Minibinder design against an insect aralkylamine N-acetyltransferase

A proline, the second of a pair in an exposed loop, marked the site on this aralkylamine N-acetyltransferase from Neoptera, the group that includes most winged insects. All structures and outcomes here are a model's predictions, and none was measured in a laboratory.

Target sequence: MQNSNLNKVRLVTITSEYYDDVIEHLRRTFFADEPLNKATNLTRPGLGHPLLEKHSFSTLRDSVSVMAITSDGEIAGVALNGILYGHCDIKHSMDKLNDVTDENFKKIFKLLYEENLKINLFKQFEVDKIFEIRILSVDSKFRGQGLAKKLMNESENIAIENGFQVMKTDATGAFSQRVSQNLGFVTEREIKYIDYLDDQGEPIFIVDPPHDKLKIMYKLLN

Starting binder: MVKLVIEVGDDHIEVELKGDILKIKVNGKELELKIDLSKLTIVNINIKELLGEEGDPKDLFVYVYPDRVLVAVFDDESEEYKHFEIDKSDASQ

Below, residues numbered under 100 belong to the binder and the rest to the target. The binder's strands initially presented Phe61, Tyr63, Leu70, Ala72, Phe74 and Tyr81 to a target patch formed by Pro209, Pro210 and the helical Ala174, Phe175 and Arg178. Each candidate was built on and compared with the reference, the leading design at that point.

With Pro57Ser and Glu80Trp, the modelled interface deteriorated sharply. Pro57 had rested against the target's Asn182, while Glu80 only grazed Arg143. The candidate could not be placed reliably, perhaps because serine loosened the binder's loop or tryptophan crowded the edge of the site.

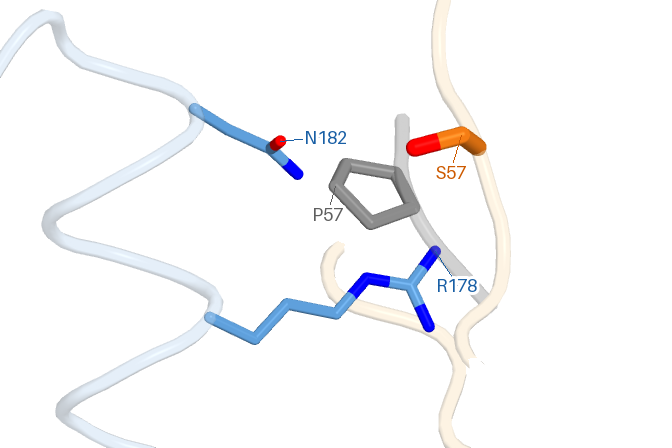
Pro57Ser near Arg178 and Asn182, with the old side chain gray, the new one orange and target residues blue. These views use one predicted model apiece and draw its polar contacts as dashes; the text counts only contacts that most of the models share.

Ser78Gly with Tyr81Ile was predicted to diminish binding greatly and gave no dependable binding geometry. Ser78 had been peripheral, but Tyr81 had lain against the target's Ala174, Phe175 and Pro210. A shorter, branched isoleucine probably could not span that patch, although glycine may also have made the loop too flexible.

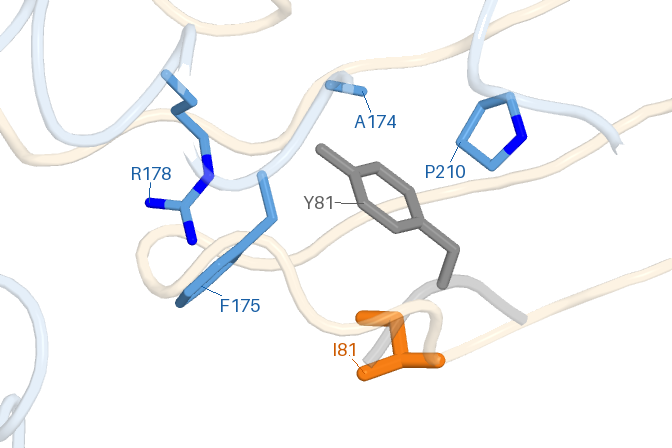
Tyr81Ile laid onto the reference pose, with target Ala174, Phe175, Arg178 and Pro210.

Predicted binding was much weaker after Asp59Trp and Phe74Glu, and the complex became uncertain. Asp59 had only skimmed the target, whereas Phe74 had leaned on Phe175 and Arg178. Glutamate might pair with an arginine, but it offers no ring to cover these side chains.

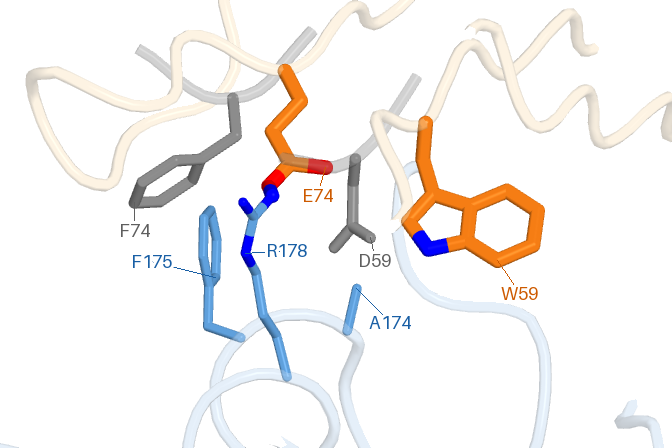
Phe74Glu and Asp59Trp beside target Ala174, Phe175 and Arg178.

Pairing Asp59Trp with Phe74Asp was also predicted to be strongly deleterious, again without a settled pose. Aspartate would cover even less of the target's Phe175. Since both acids had come with Trp59, the lost ring and the added bulk could not be told apart.

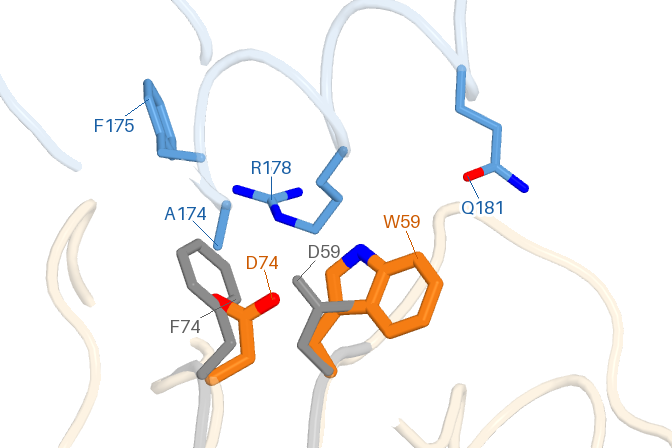
Phe74Asp and Asp59Trp laid onto the reference pose, with target Ala174, Phe175, Arg178 and Gln181.

Ile42Asp and Glu79Asp made the modelled interface far poorer, leaving no trustworthy placement. Ile42 had touched the target's Asp212, so an acid there risked repulsion. Glu79 had hydrogen-bonded to the backbone of Gly144 and Gly146, which aspartate, one carbon shorter, might not reach.

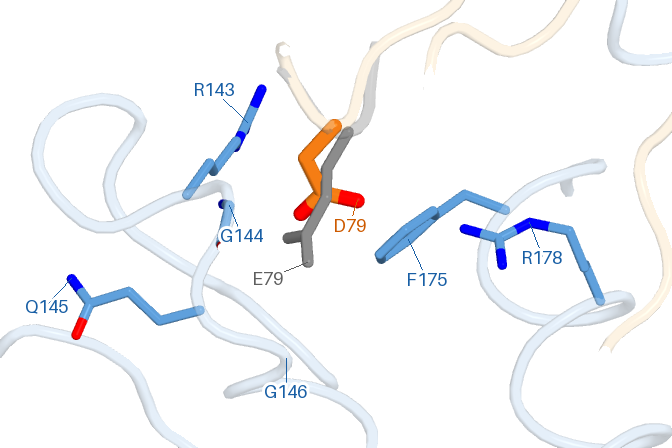
Glu79Asp laid onto the reference pose, with target Arg143, Gly144, Gln145, Gly146, Phe175 and Arg178.

For Tyr81Asp with His83Val, predicted binding fell steeply and the binder's position was unresolved. The first swap put a charge where a ring had met nonpolar target residues. The second removed the histidine that had hydrogen-bonded to the backbone of Pro209.

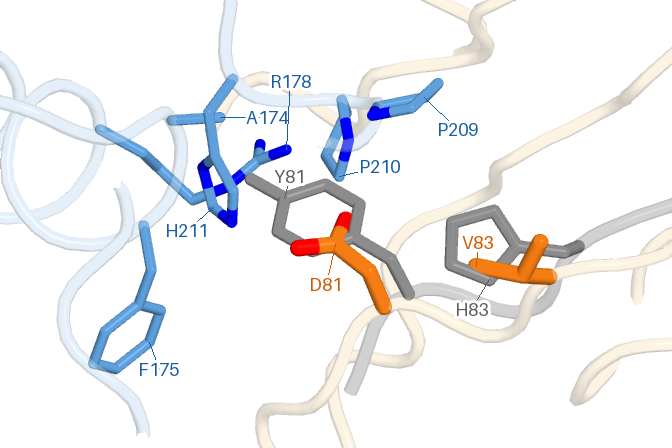
Tyr81Asp and His83Val with target Ala174, Phe175, Arg178, Pro209, Pro210 and His211.

Asp59Trp combined with Tyr65Ile was predicted to be highly deleterious, with no credible complex. Neither original residue had much contact, Tyr65 merely brushing the target's Pro209, so lost contacts explained little. Trp59 had now appeared in three heavy losses, making it suspect, though it was never tested alone.

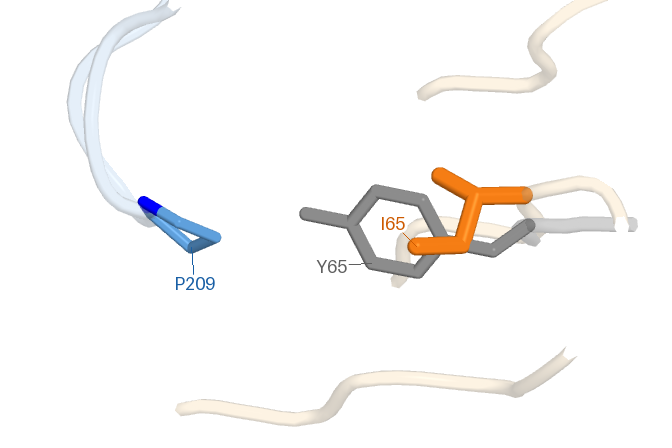
Tyr65Ile laid onto the reference pose, near target Pro209.

The modelled interface deteriorated badly with Phe61Tyr and Glu79Asn, and no firm pose emerged. Phe61 had sat against the target's Ala174 and Pro210, where a hydroxyl might lack room or a partner. Asparagine lacked the length and charge that Glu79 had brought to the glycine loop.

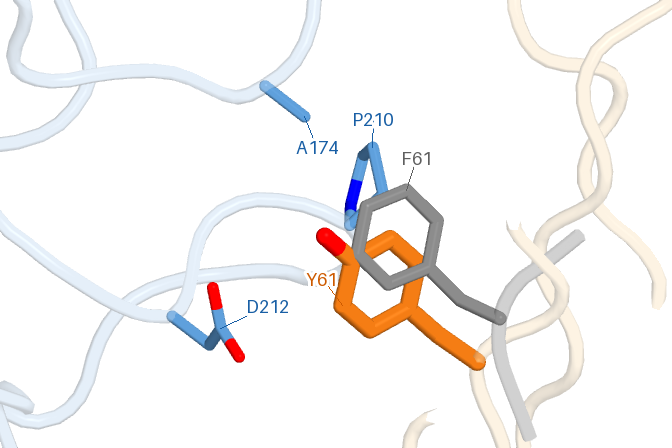
Phe61Tyr beside target Ala174, Pro210 and Asp212.

Asn46Ser, on its own, was predicted to boost binding. Neither residue at this loop position had lasting contact with the target, but elsewhere the binder's Glu80 gained a salt bridge to Arg143. The effect was presumably indirect, and the contacts did not show how it arose. This candidate became the reference.

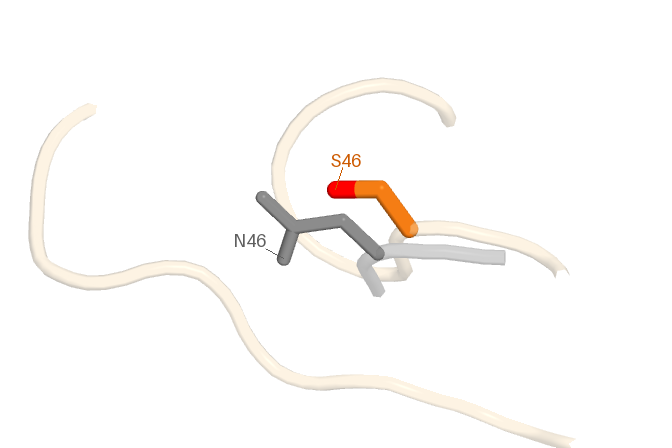
Asn46Ser, with no target residue close enough to be drawn.

Leu70Lys and Ala72Val together gave weaker predicted binding. Like their predecessors, Lys70 lay against the target's Pro209 and Val72 against Pro210. The binder's Tyr63 and Glu79 gained hydrogen bonds to the backbone of Pro210 and Gln145, respectively, but the Glu80 salt bridge disappeared. This mixed exchange did not clearly explain the decline, and the reference stood.

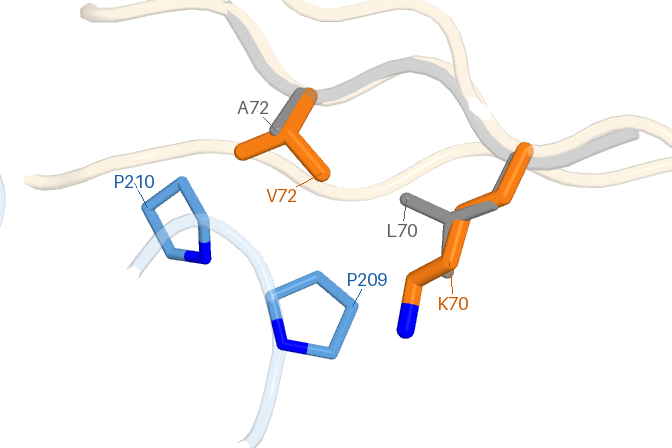
Ala72Val and Leu70Lys against target Pro209 and Pro210.

Phe61Leu with Glu80Met was predicted to diminish binding severely, and the binder could not be positioned with confidence. Leucine kept the hydrophobicity of Phe61 but not its flat face against the target's Pro210. Methionine could not maintain the salt bridge to Arg143.

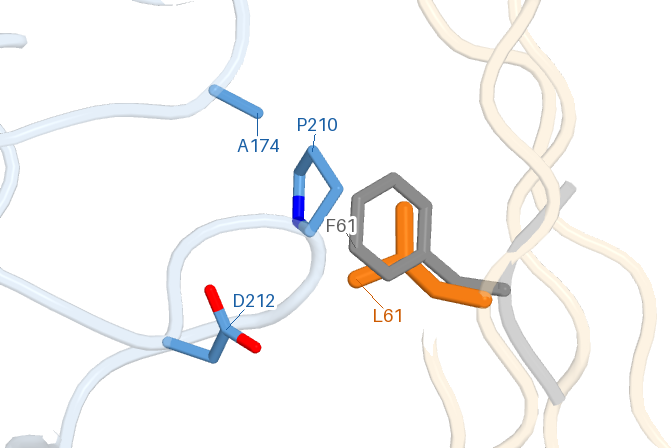
Phe61Leu near target Ala174, Pro210 and Asp212.

After Tyr63Met and Tyr81Leu, predicted binding was far weaker and the pose unreliable. Both tyrosines had contacted the target's Pro210, and Tyr63 had also covered Pro209. Aromatic faces stack well on proline rings, so hydrophobicity alone may have been insufficient.

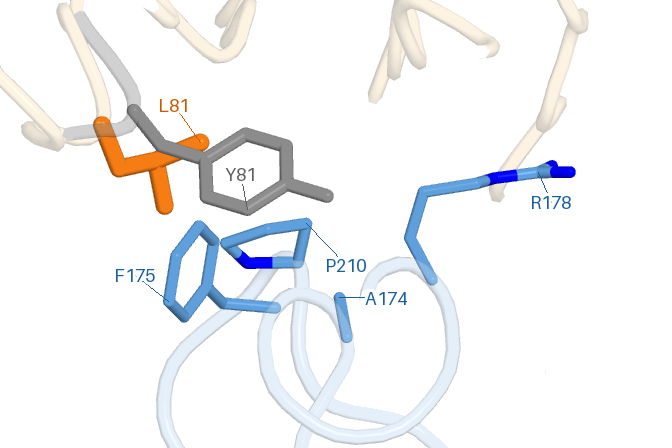
Tyr81Leu with target Ala174, Phe175, Arg178 and Pro210.

Tyr63Leu and Phe74Leu caused a large deterioration in the modelled interface, leaving no convincing arrangement. One ring had been taken from the target's proline pair and another from Phe175 and Arg178. The smaller leucines probably left gaps at either or both places.

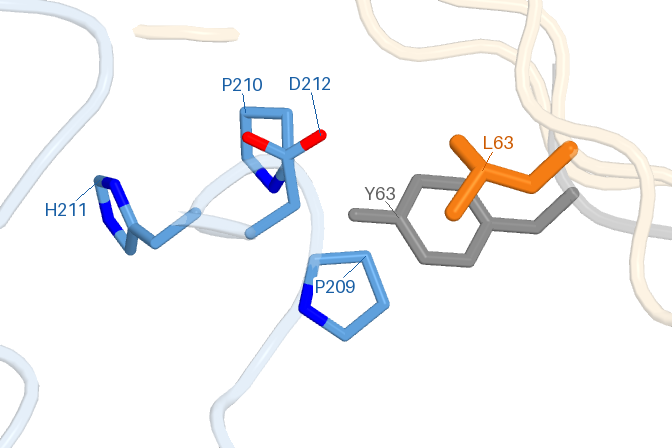
Tyr63Leu beside target Pro209, Pro210, His211 and Asp212.

The combination of Phe61Thr and Leu70Ala was predicted to be very deleterious and yielded no well-defined complex. Both swaps shrank side chains that had touched the target's prolines, Phe61 at Pro210 and Leu70 at Pro209, plausibly leaving that loop poorly covered.

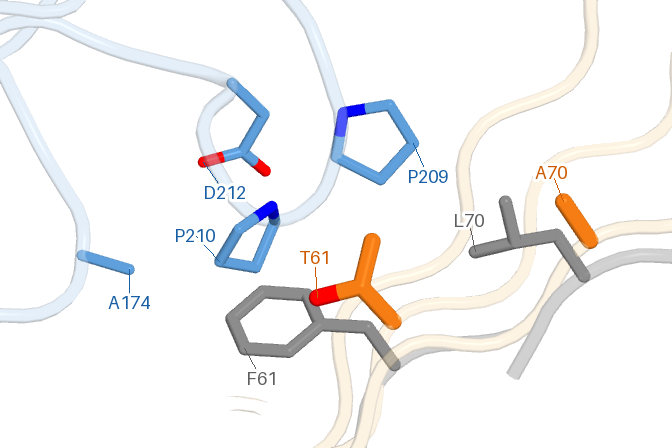
Phe61Thr and Leu70Ala with target Ala174, Pro209, Pro210 and Asp212.

Asp76Glu with Glu77Val was predicted to be roughly neutral. Glu76 did not keep the salt bridge that Asp76 had made to the target's Arg178, and Val77 stayed as marginal to Gly144 as Glu77 had been. The bridge thus appeared dispensable, but the swaps were not carried forward.

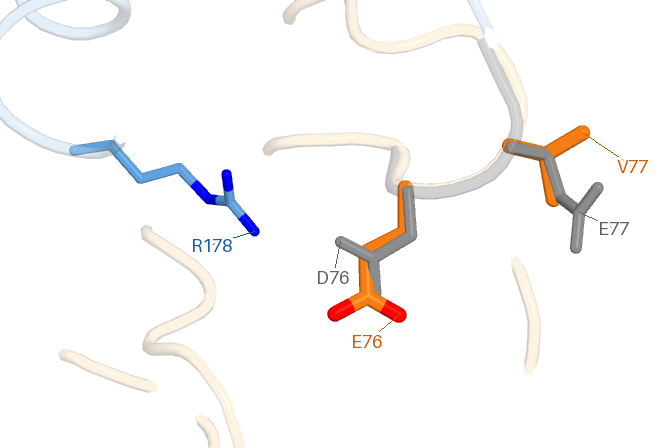
Asp76Glu and Glu77Val near target Arg178.

The modelled interface improved with Tyr63Trp and Ala72Val. Tryptophan kept the contacts with the target's two prolines and extended them to His211 and Asp212, while Val72 remained against Pro210. The binder's Asn44 also gained a hydrogen bond to Asp212. The broader ring was a plausible cause, although neither swap was isolated. Both entered the reference.

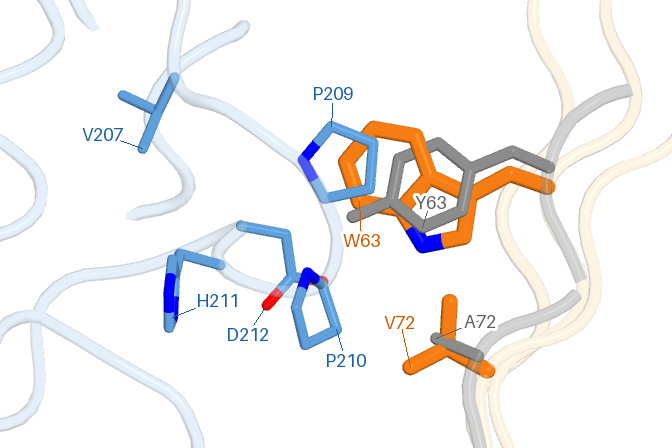
Tyr63Trp and Ala72Val with target Val207, Pro209, Pro210, His211 and Asp212.

Ile42Arg and Ser78Lys were predicted to diminish binding. Ile42 by then only grazed the target's Asp212, and arginine brushed it and Ile194 without forming a salt bridge. Lys78, like the serine, stayed at the fringe of Arg143 and Gly144. Its charge may have been unwelcome near that arginine, but the contacts offered no clear cause, and both swaps were dropped.

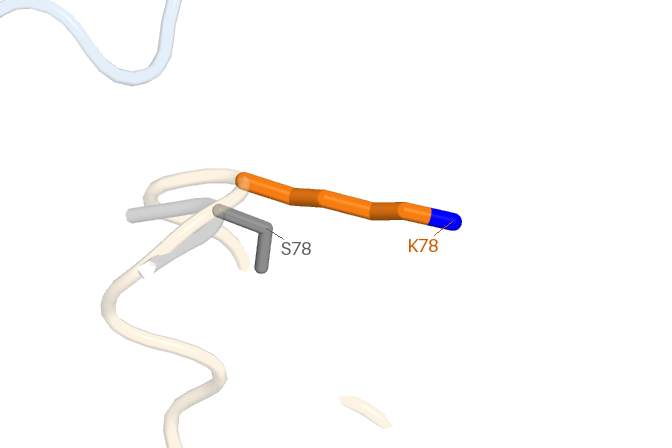
Ser78Lys, with no target residue close enough to be drawn.

With Leu70Lys and His83Tyr, predicted binding was stronger. Lysine preserved the contact with the target's Pro209 and added a salt bridge to Asp208. Tyr83 only skimmed the prolines, as His83 had in the reference. Elsewhere, Trp63 reached Val207, Pro57 met Arg178 and the backbone of Lys58 hydrogen-bonded to that arginine, while Asp56 lost contact with Asn182. Lys70 had earlier formed no such bridge in a losing candidate, so its value seemed to depend on its neighbors, possibly Trp63 or Tyr83. Both swaps were kept.

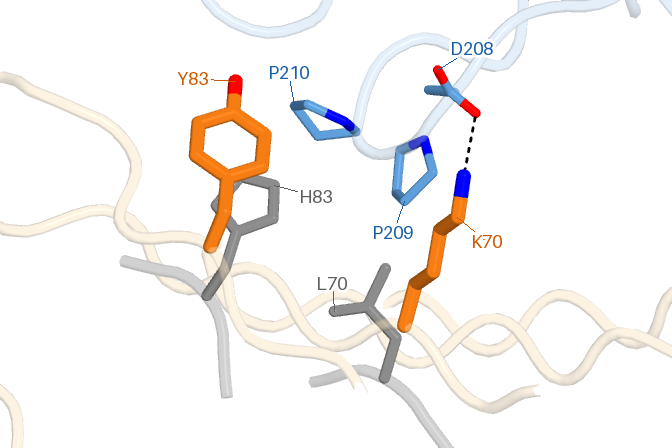
Leu70Lys and His83Tyr with target Asp208, Pro209 and Pro210.

That candidate was the best overall, carrying Asn46Ser, Tyr63Trp, Leu70Lys, Ala72Val and His83Tyr. Its interface was modelled with confidence, and its predicted binding was far stronger than that of the starting design.

Final binder: MVKLVIEVGDDHIEVELKGDILKIKVNGKELELKIDLSKLTIVNISIKELLGEEGDPKDLFVWVYPDRVKVVVFDDESEEYKYFEIDKSDASQ

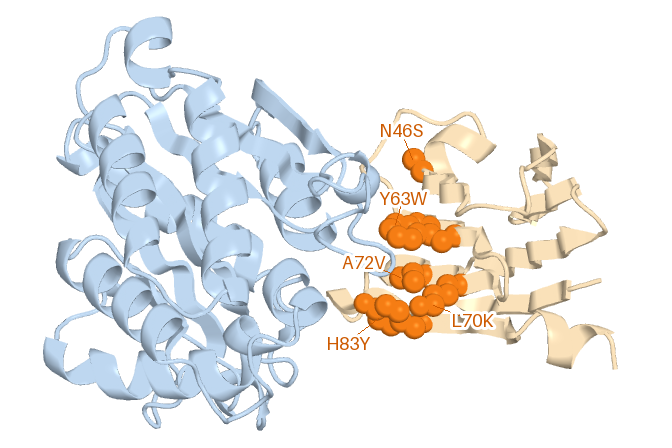
The final complex, with the target pale blue, the binder pale orange and side chains that differ from the start as orange spheres.

The predictions favored an aromatic cradle around the target's Pro210 and the adjoining helix. On the binder, this meant Phe61 against Pro210, a broad Trp63 along the loop from Val207 to Asp212, Phe74 against Phe175 and Arg178, and Tyr81 spanning Ala174, Phe175 and Pro210. A compact valine at 72 fitted against the prolines. Around this core, the favored design had Glu79 reaching the backbone of Gly144 and Gly146, Asn44 bonding to Asp212, Pro57 beside the helix, and Lys70 paired with Asp208 in the company of Trp63 and Tyr83. Ser46 helped without steady target contact.

The predictions disfavored candidates that traded core rings for aliphatic or polar side chains, added a hydroxyl at 61, shortened Glu79, placed tryptophan at 59, replaced Glu80 with a hydrophobic residue, or put positive charges at 42 and 78. Every such loss involved two swaps, so these cautions apply most firmly to the combinations tried.